# A nanobody against a SinR family protein, mutation by mutation

Let's begin with an arginine. It sat near the end of a helix in our target, a bacterial SinR family protein, offering both a positive charge to pair with and a long carbon stem to lean against.

Here is the target: MSALLIAYDLNKPGQNYDELFEQIQKMGAWWHYLDSTWVIDTHLTVEDVSNRLRAVIDESDRLLVLDVTGDKRGGWLEQDAWDWLNKHM

And here is the starting nanobody: EVQLVESGGGVVQPGGSLRLSCAASGSTSTIRVMYWYRQAAGIERELIATIARDGWKLYVDSVKGRFTISRDNSENTMYLQMNSLRAEDTGLYYCAAIALIGSELYDYWGQGTLVTVSS

Backbone model:
């Protein structure tokens, strides 16, 4: 299991991105406390996630996937957000 | 279901060219993205080129400028035009696709076609 950070820019106004969000949610336990950033706990690789999510965005969009398993973190978030990260990263 | 069959592999000299084909059959309208991977001896399989349904293409640096991924208008056949081939390009080349069927993503793989670049 790995913790993967997913960040995106969605650049098509009026586009329905529900497919993107649905696919992220199906990949494992998920964290979504920032508008354009998710963290998932998954057995999929960075390459697997990147390739799969490319299937539900278009060329105007941007996508970044990073393996952040066990990484240090800091920031300004709600306690529930930190609780999830402490459990899954 | 989607089935993928590669063809076009063979033996070429350094500097030569080959064109690989990946014929898709079955539920081909569900395919959203297609890929070429290669696997050389002693190296893990690597993604080398992608083409999305909207025509968006990506290449790894080692093939950029030498390889061209394309897709016919029917979206049933993907191609990889490989020019200026080097010994390092020797390997088993796989076609892969990701399809969205209902609300689920599925991966499909071909069996591979062998490319050998040698003098």
């Amino acid at each position: 299991m790995s913790a993967l950070l997913i960040a995106y820019d969605l650049n098509k106004p009026g586009q329905n991105y529900d497919e993107l969000f649905e696919q992220i949610q199906k990949m494992g336990a998920w964290w979504h406390y920032l508008d354009s950033t998710w963290v998932i706990d998954t057995h999929l690789t960075v390459e697997d996630v990147s390739n799969r999510l490319r299937a539900v965005i278009d060329e105007s969009d941007r996508l970044l996937v990073l393996d952040v398993t066990g990484d240090k973190r800091g920031g300004w978030l709600e306690q529930d957000a930190w609780d999830w990260l402490n459990k899954h990263m | 279901e989607v089935q993928l069959v590669e063809s076009g592999g063979g033996v070429v000299q350094p500097g030569g060219s080959l064109r690989l084909s990946c014929a898709a059959s079955g539920s081909t309208s569900t395919i959203r993205v297609m890929y070429w991977y290669r696997q050389a001896a002693g190296i893990e399989r690597e993604l080398i080129a992608t083409i999305a349904r909207d025509g968006w293409k990506l290449y790894v640096d080692s093939v950029k400028g030498r390889f061209t991924i394309s897709r016919d208008n029917s979206e049933n056949t993907m191609y990889l035009q490989m020019n200026s081939l080097r010994a390092e390009d020797t390997g088993l080349y796989y076609c892969a696709a990701i399809a969205l069927i209902g609300s689920e993503l599925y991966d499909y793989w071909g069996q591979g076609t062998l490319v050998t670049v040698s003098s």

Every structure and binding effect I describe was predicted by computation, not measured in a laboratory. Numbering is sequential along each chain rather than by an antibody scheme, and residues belong to the binder unless assigned to the target.

That arginine, target Arg54, initially touched Val33 of CDR1 and Trp56 of CDR2, and hydrogen-bonded to Thr50. Tyr35 and Tyr37 hydrogen-bonded to target Asn51, while Arg32, Glu104 and Asp107 formed salt bridges with target Glu19, Lys26 and Arg52, respectively. Each trial was made from, and compared with, the best design so far, which I'll call the incumbent.

## Trial 1: V33L/Y35H/I98L

V33L/Y35H/I98L was predicted to strengthen binding and became the incumbent. Leu33 kept valine's contacts with target Arg54 and Ala55 and added target Asn51. In CDR3, Leu98 retained target Asn51 and Arg52 and added target Ala55. His35 still touched target Asn51, without tyrosine's hydrogen bond to its backbone.

Elsewhere, Asp54 gained a salt bridge to target Arg54 and Leu100 met target Glu19, while Arg32 lost its salt bridge, Tyr37 its bond to target Asn51, and Trp56 its contact with target Asp58. The leucines may have covered the helix better, though no mutation was isolated.

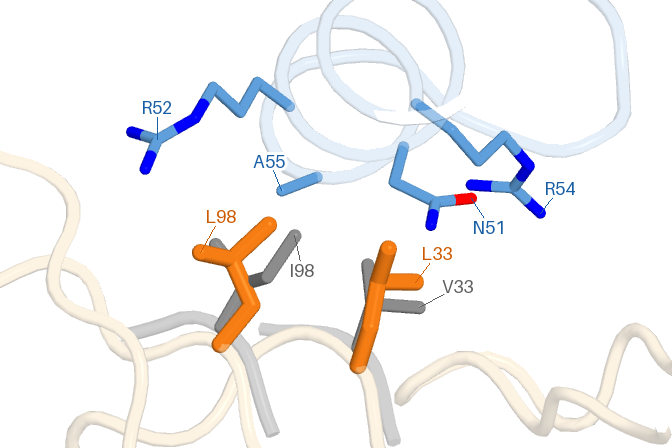
I98L and V33L beside target Asn51, Arg52, Arg54 and Ala55, with old side chains gray, new ones orange and target residues blue. Dashes in these pictures mark polar contacts in a single prediction; the text goes by what most predictions agree on, which may be fewer bonds.

## Trial 2: R32F/D54Q/W56Q

With R32F/D54Q/W56Q, computed binding went down sharply. In the incumbent, Arg32 hydrogen-bonded to the backbone of target Ala55, Asp54 engaged target Arg54 and the backbone of target Glu59, and Trp56 leaned on target Arg54. The variant could not be placed reliably, so I can only infer that losing the donor at 32 and the charge at 54 mattered.

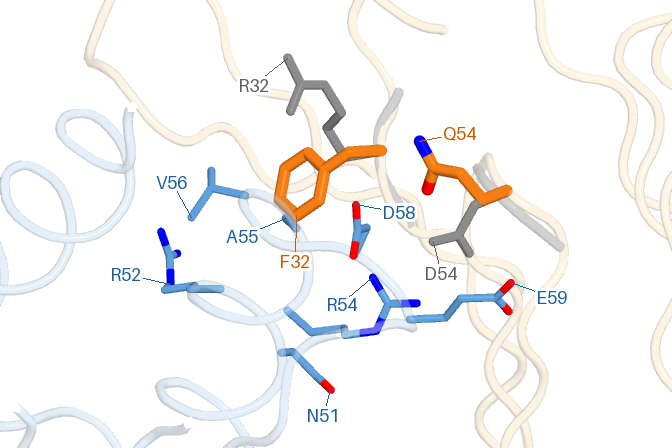
D54Q and R32F, overlaid on the incumbent's pose, near target Arg54, Ala55 and Glu59.

## Trial 3: R32G/D54T/D107Y

The predicted effect of R32G/D54T/D107Y was strongly negative. Glycine removed the side chain that reached target Ala55, and the other mutations removed the acids paired with target Arg54 and Arg52. No dependable arrangement emerged, perhaps because both target arginines lacked their charged partners.

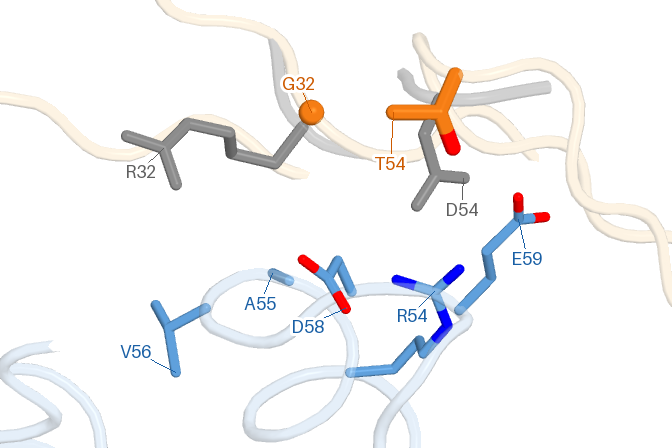
D54T and R32G, overlaid on the incumbent's pose, near target Arg54, Ala55 and Glu59.

## Trial 4: W56N/L98Y/S103H

Predicted affinity was lower for W56N/L98Y/S103H. Asn56 and Tyr98 kept their predecessors' partners. In CDR3, however, Ser103 had hydrogen-bonded to target Gln23 and Lys26, whereas His103 merely grazed target Glu19. Asp54 also lost its bond to target Glu59, and Leu33 its contact with target Arg54. New hydrogen bonds from Tyr37 and Thr50 to target Asp48 and Asn51, respectively, apparently did not compensate.

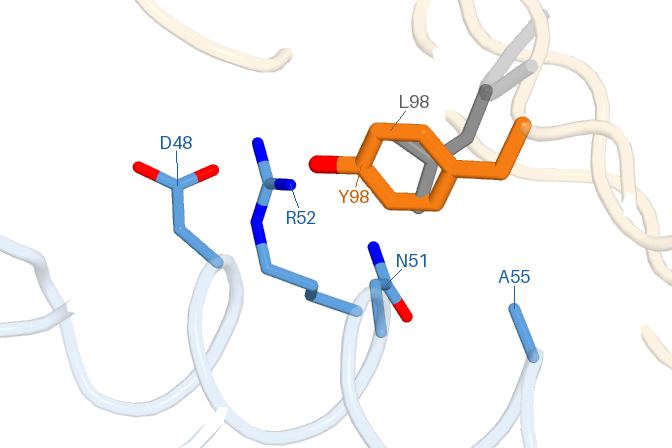
L98Y among target Asp48, Asn51, Arg52 and Ala55.

## Trial 5: L100K

L100K was predicted to weaken binding. Leu100, in CDR3, had rested against target Glu19. Lysine kept that contact, added a salt bridge to it and reached target Val56, so the contacts don't explain the result. Possibly the new pairing failed to repay the cost of drawing charged groups out of water.

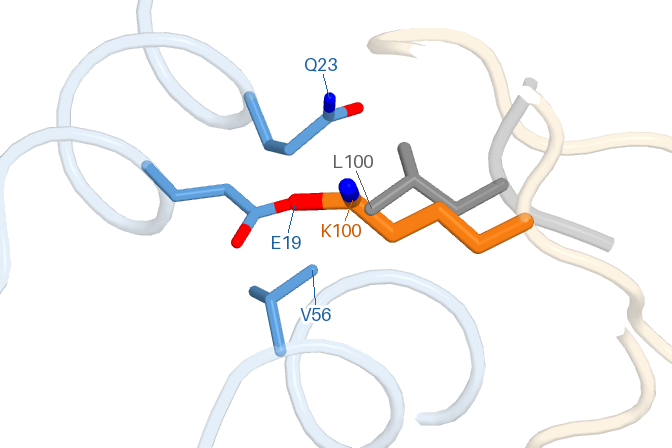
L100K with target Glu19, Gln23 and Val56.

## Trial 6: L33W/H35N/E104F

For L33W/H35N/E104F, predicted affinity was far lower. Leu33 and His35 had both lain against target Asn51, and Glu104 had paired with target Lys26. The variant's position was uncertain. Tryptophan may have been too bulky for the helix face, and phenylalanine could not supply a salt bridge.

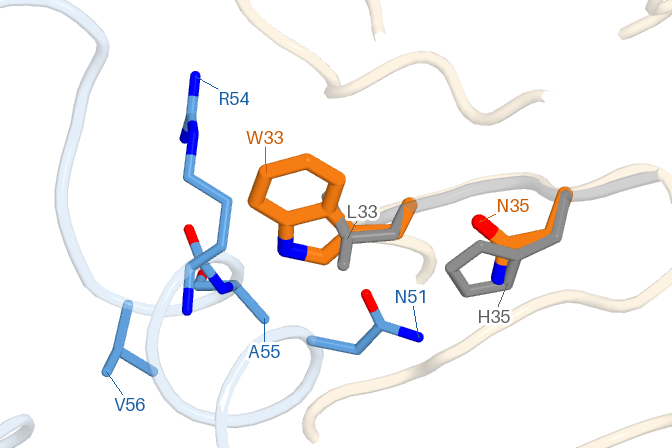
L33W and H35N, overlaid on the incumbent's pose, near target Asn51, Arg54 and Ala55.

## Trial 7: R32S/D54S/L105Y

Computed binding dropped steeply with R32S/D54S/L105Y, and no trustworthy complex was obtained. Serine lacks both arginine's reach toward target Ala55 and aspartate's charge for target Arg54. Leu105, in CDR3, had nestled against target Gln23 and Arg52, where a tyrosine ring might have fitted poorly.

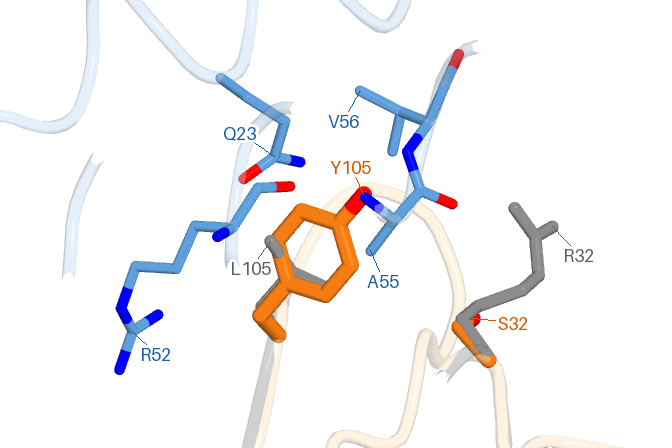
L105Y and R32S, overlaid on the incumbent's pose, near target Gln23, Arg52 and Ala55.

## Trial 8: R32Y/D54Y/S103Y

R32Y/D54Y/S103Y was predicted to weaken binding greatly. It put a large ring at a hydrogen-bonding position in each CDR, facing target Ala55, Glu59 and Lys26. Tyrosine can hydrogen-bond too, but probably not with the same geometry, although the placement was too uncertain to check.

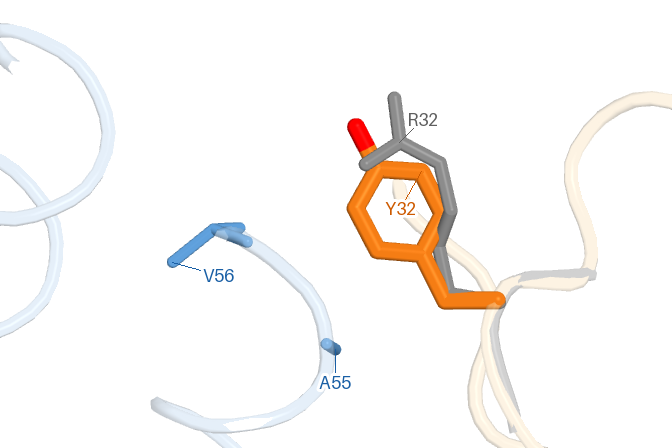
R32Y, overlaid on the incumbent's pose, near target Ala55 and Val56.

## Trial 9: R32L/H35N/L98Q

The predicted effect of R32L/H35N/L98Q was negative. Leu32 touched target Ala55 without arginine's hydrogen bond, Asn35 left target Asn51 to bond with target Arg54, and Gln98 lost contact with target Arg52. The nanobody shifted, gaining a salt bridge from Arg45 to target Glu47 but losing the one from Asp54 to target Arg54. The new arrangement seems to have been a poor exchange.

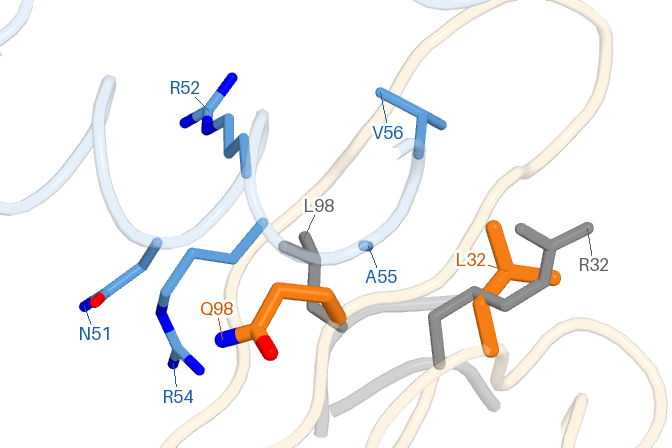
L98Q and R32L with target Asn51, Arg52, Arg54 and Ala55.

## Trial 10: R32S/L33Y/D107N

R32S/L33Y/D107N gave much lower predicted affinity, with no settled binding mode. Asparagine resembles aspartate in shape but lacks the charge that had paired with target Arg52. In CDR1, shortening Arg32 and enlarging Leu33 may also have spoiled the fit around target Ala55.

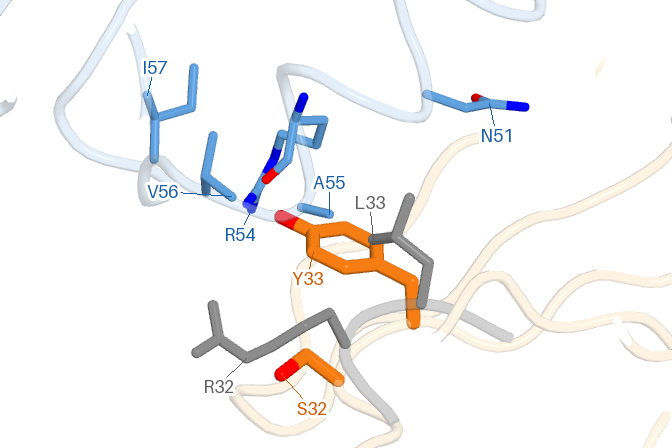
L33Y and R32S, overlaid on the incumbent's pose, near target Asn51, Arg54 and Ala55.

## Trial 11: R32S/L33F/E104D

Computed binding went far down with R32S/L33F/E104D, and the new contacts could not be established. Aspartate kept Glu104's charge, but with less reach toward target Lys26. I wouldn't blame that alone, since CDR1 again presented a serine and an aromatic ring where arginine and leucine had met target Ala55.

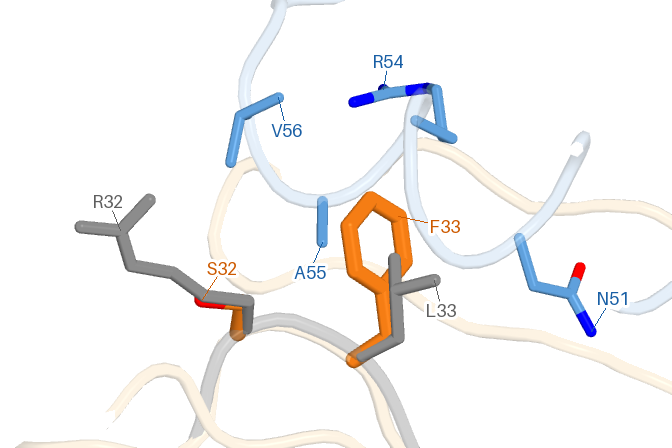
L33F and R32S, overlaid on the incumbent's pose, near target Asn51, Arg54 and Ala55.

## Trial 12: R32W/D54T/L105Y

R32W/D54T/L105Y had a large negative predicted effect and left the binding geometry in doubt. Threonine could not reproduce Asp54's salt bridge to target Arg54. Rigid rings also replaced the flexible Arg32 and Leu105, possibly crowding target Ala55 and Arg52.

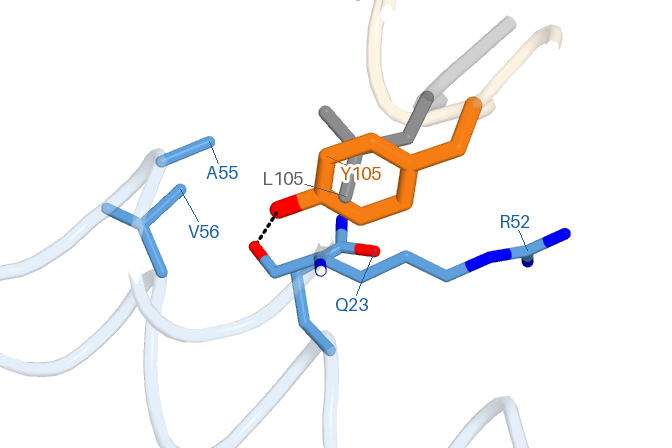
L105Y with target Gln23, Arg52, Ala55 and Val56.

## Trial 13: R32K/H35Y/K57I

Predicted affinity was lower with R32K/H35Y/K57I. Lys32 preserved the charge and the contact with target Ala55 but lost the backbone hydrogen bond, suggesting that arginine offered more than charge. Tyr35 only brushed target Asn51, where histidine had sat more firmly. Position 57 had no consistent target contact before or after, and Tyr37 gained a hydrogen bond to target Glu47.

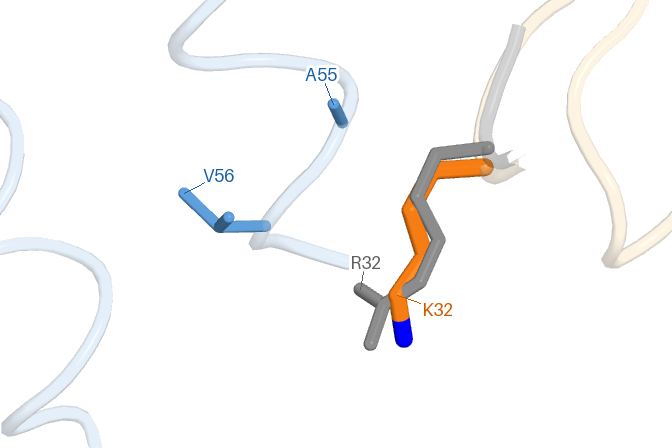
R32K beside target Ala55 and Val56.

## Trial 14: E104Q

E104Q was predicted to weaken binding. Glutamine is nearly glutamate's size but neutral, and the salt bridge to target Lys26 faded to a glancing contact. Over in CDR2, Asp54 also lost its bridge to target Arg54. Because this mutation came alone, it is our clearest evidence that negative charge at 104 helped.

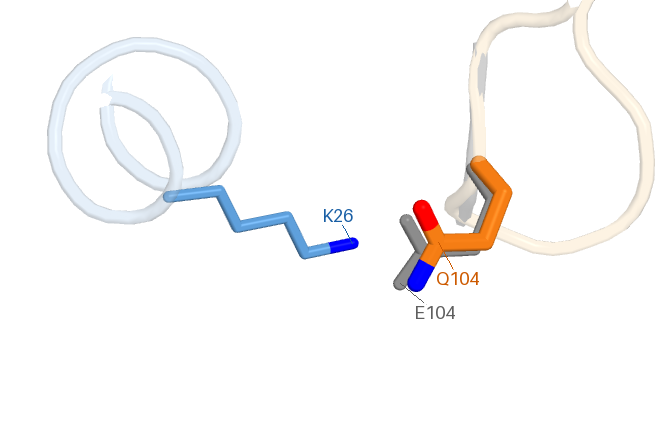
E104Q beside target Lys26.

## Trial 15: R32S/L33F/L100D

With R32S/L33F/L100D, computed binding fell a long way, and the nanobody found no convincing placement. The CDR1 mutations repeated those of trial 11, again threatening the fit at target Ala55. Aspartate also put a negative charge where Leu100 had touched target Glu19, which may have added repulsion.

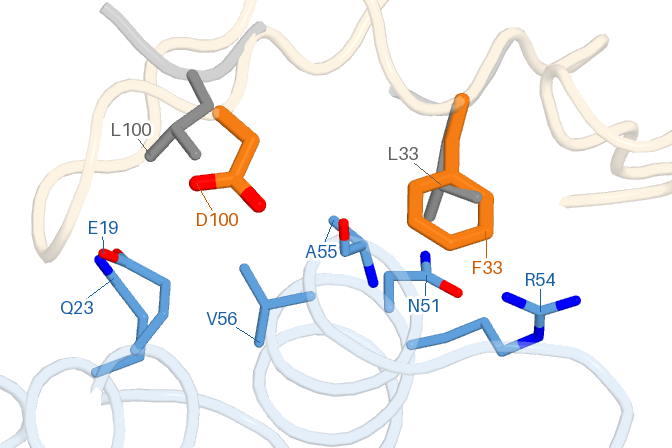
L33F and L100D, overlaid on the incumbent's pose, near target Glu19, Asn51, Arg54 and Ala55.

## Trial 16: R53K/K57I/L58R

Computed binding went up with R53K/K57I/L58R, which replaced the trial 1 design as the incumbent. None of these CDR2 positions had held a lasting target contact, and afterward Arg58 only skimmed target Ser50. The contacts therefore don't explain the gain, and none of the mutations can be credited individually.

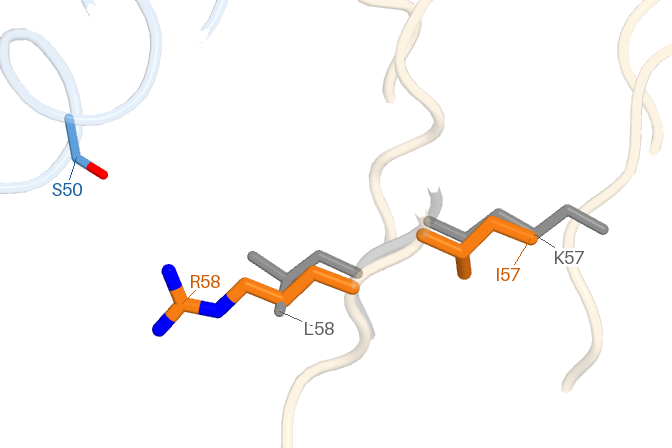
L58R and K57I with target Ser50.

## Trial 17: L98Y

The predicted effect of L98Y was strongly negative. Leu98 had fitted against target Asn51, Arg52 and Ala55, whereas the tyrosine variant could not be positioned with confidence. Tyr98 had kept those contacts in trial 4, within a different sequence that suffered a smaller predicted loss. I infer that the ring was awkward here, though not always impossible to accommodate.

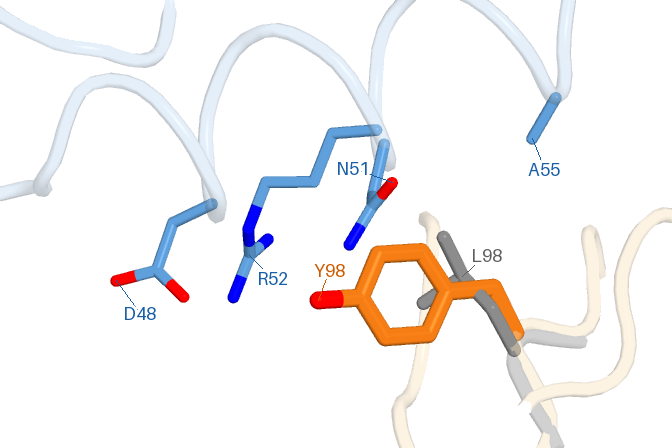
L98Y among target Asp48, Asn51, Arg52 and Ala55.

## Trial 18: W56E

W56E was predicted to strengthen binding and was carried forward. Tryptophan had simply leaned on target Arg54. Glutamate formed a salt bridge with it, alongside Asp54, and also touched target Glu59. Charge pairing plausibly outweighed both the lost ring and the nearby target acid. Neutral glutamine and asparagine at 56 had appeared only in losing combinations, which fits this reading without proving it.

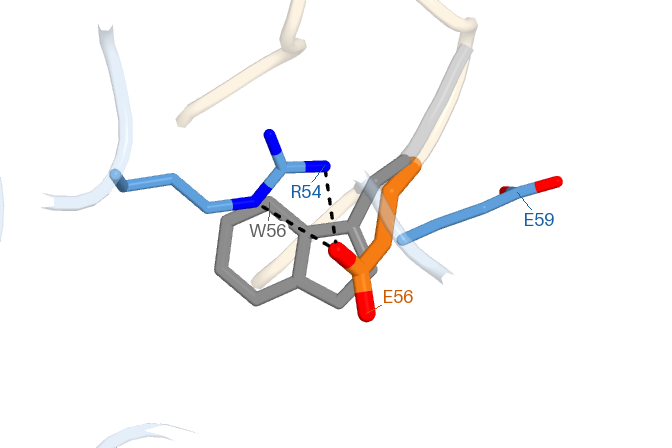
W56E with target Arg54 and Glu59.

## V33L/Y35H/R53K/W56E/K57I/L58R/I98L together

The best design overall combined the mutations of trials 1, 16 and 18, and its predicted affinity was far higher than the starting nanobody's, with a confidently modelled interface.

Here is its sequence: EVQLVESGGGVVQPGGSLRLSCAASGSTSTIRLMHWYRQAAGIERELIATIAKDGEIRYVDSVKGRFTISRDNSENTMYLQMNSLRAEDTGLYYCAALALIGSELYDYWGQGTLVTVSS

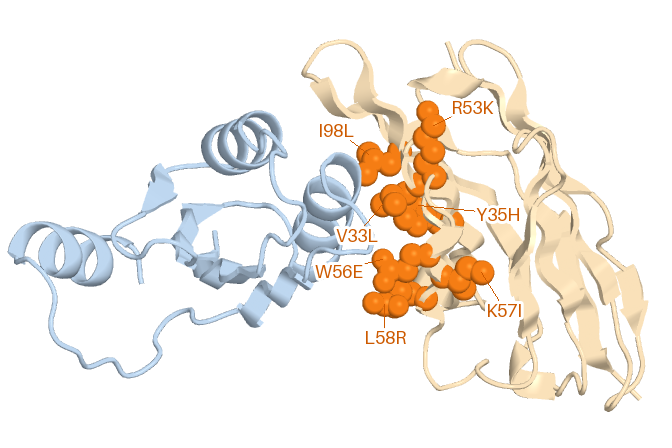
The whole final complex, with the target pale blue, the binder pale orange and the side chains that differ from the start as orange spheres.

So what did this target want? The predictions favored acids facing its basic residues: Asp54 and Glu56 at target Arg54, Glu104 at target Lys26, and Asp107 at target Arg52. Single mutations supported this at 56 and 104, while the evidence at 54 and 107 came from combinations.

They also favored medium-sized aliphatic side chains along the target helix from Asn51 to Ala55, supplied by the binder's Leu33, Leu98 and Leu105, with His35 alongside. Around that patch, they favored keeping Arg32 for its hydrogen bond to the backbone of target Ala55, and little Ser103 for its bonds to target Gln23 and Lys26. Every variant that replaced either fared worse, though neither was changed alone.

Finally, the predictions argued against neutralizing those acids, introducing charge at 100, or placing aromatic rings at 33, 98 and 105, with only the ring at 98 tested by itself. An extra salt bridge was no guarantee of higher predicted affinity: lysine at 100 made one and lost ground, whereas glutamate at 56, facing the target arginine we began with, made one and gained.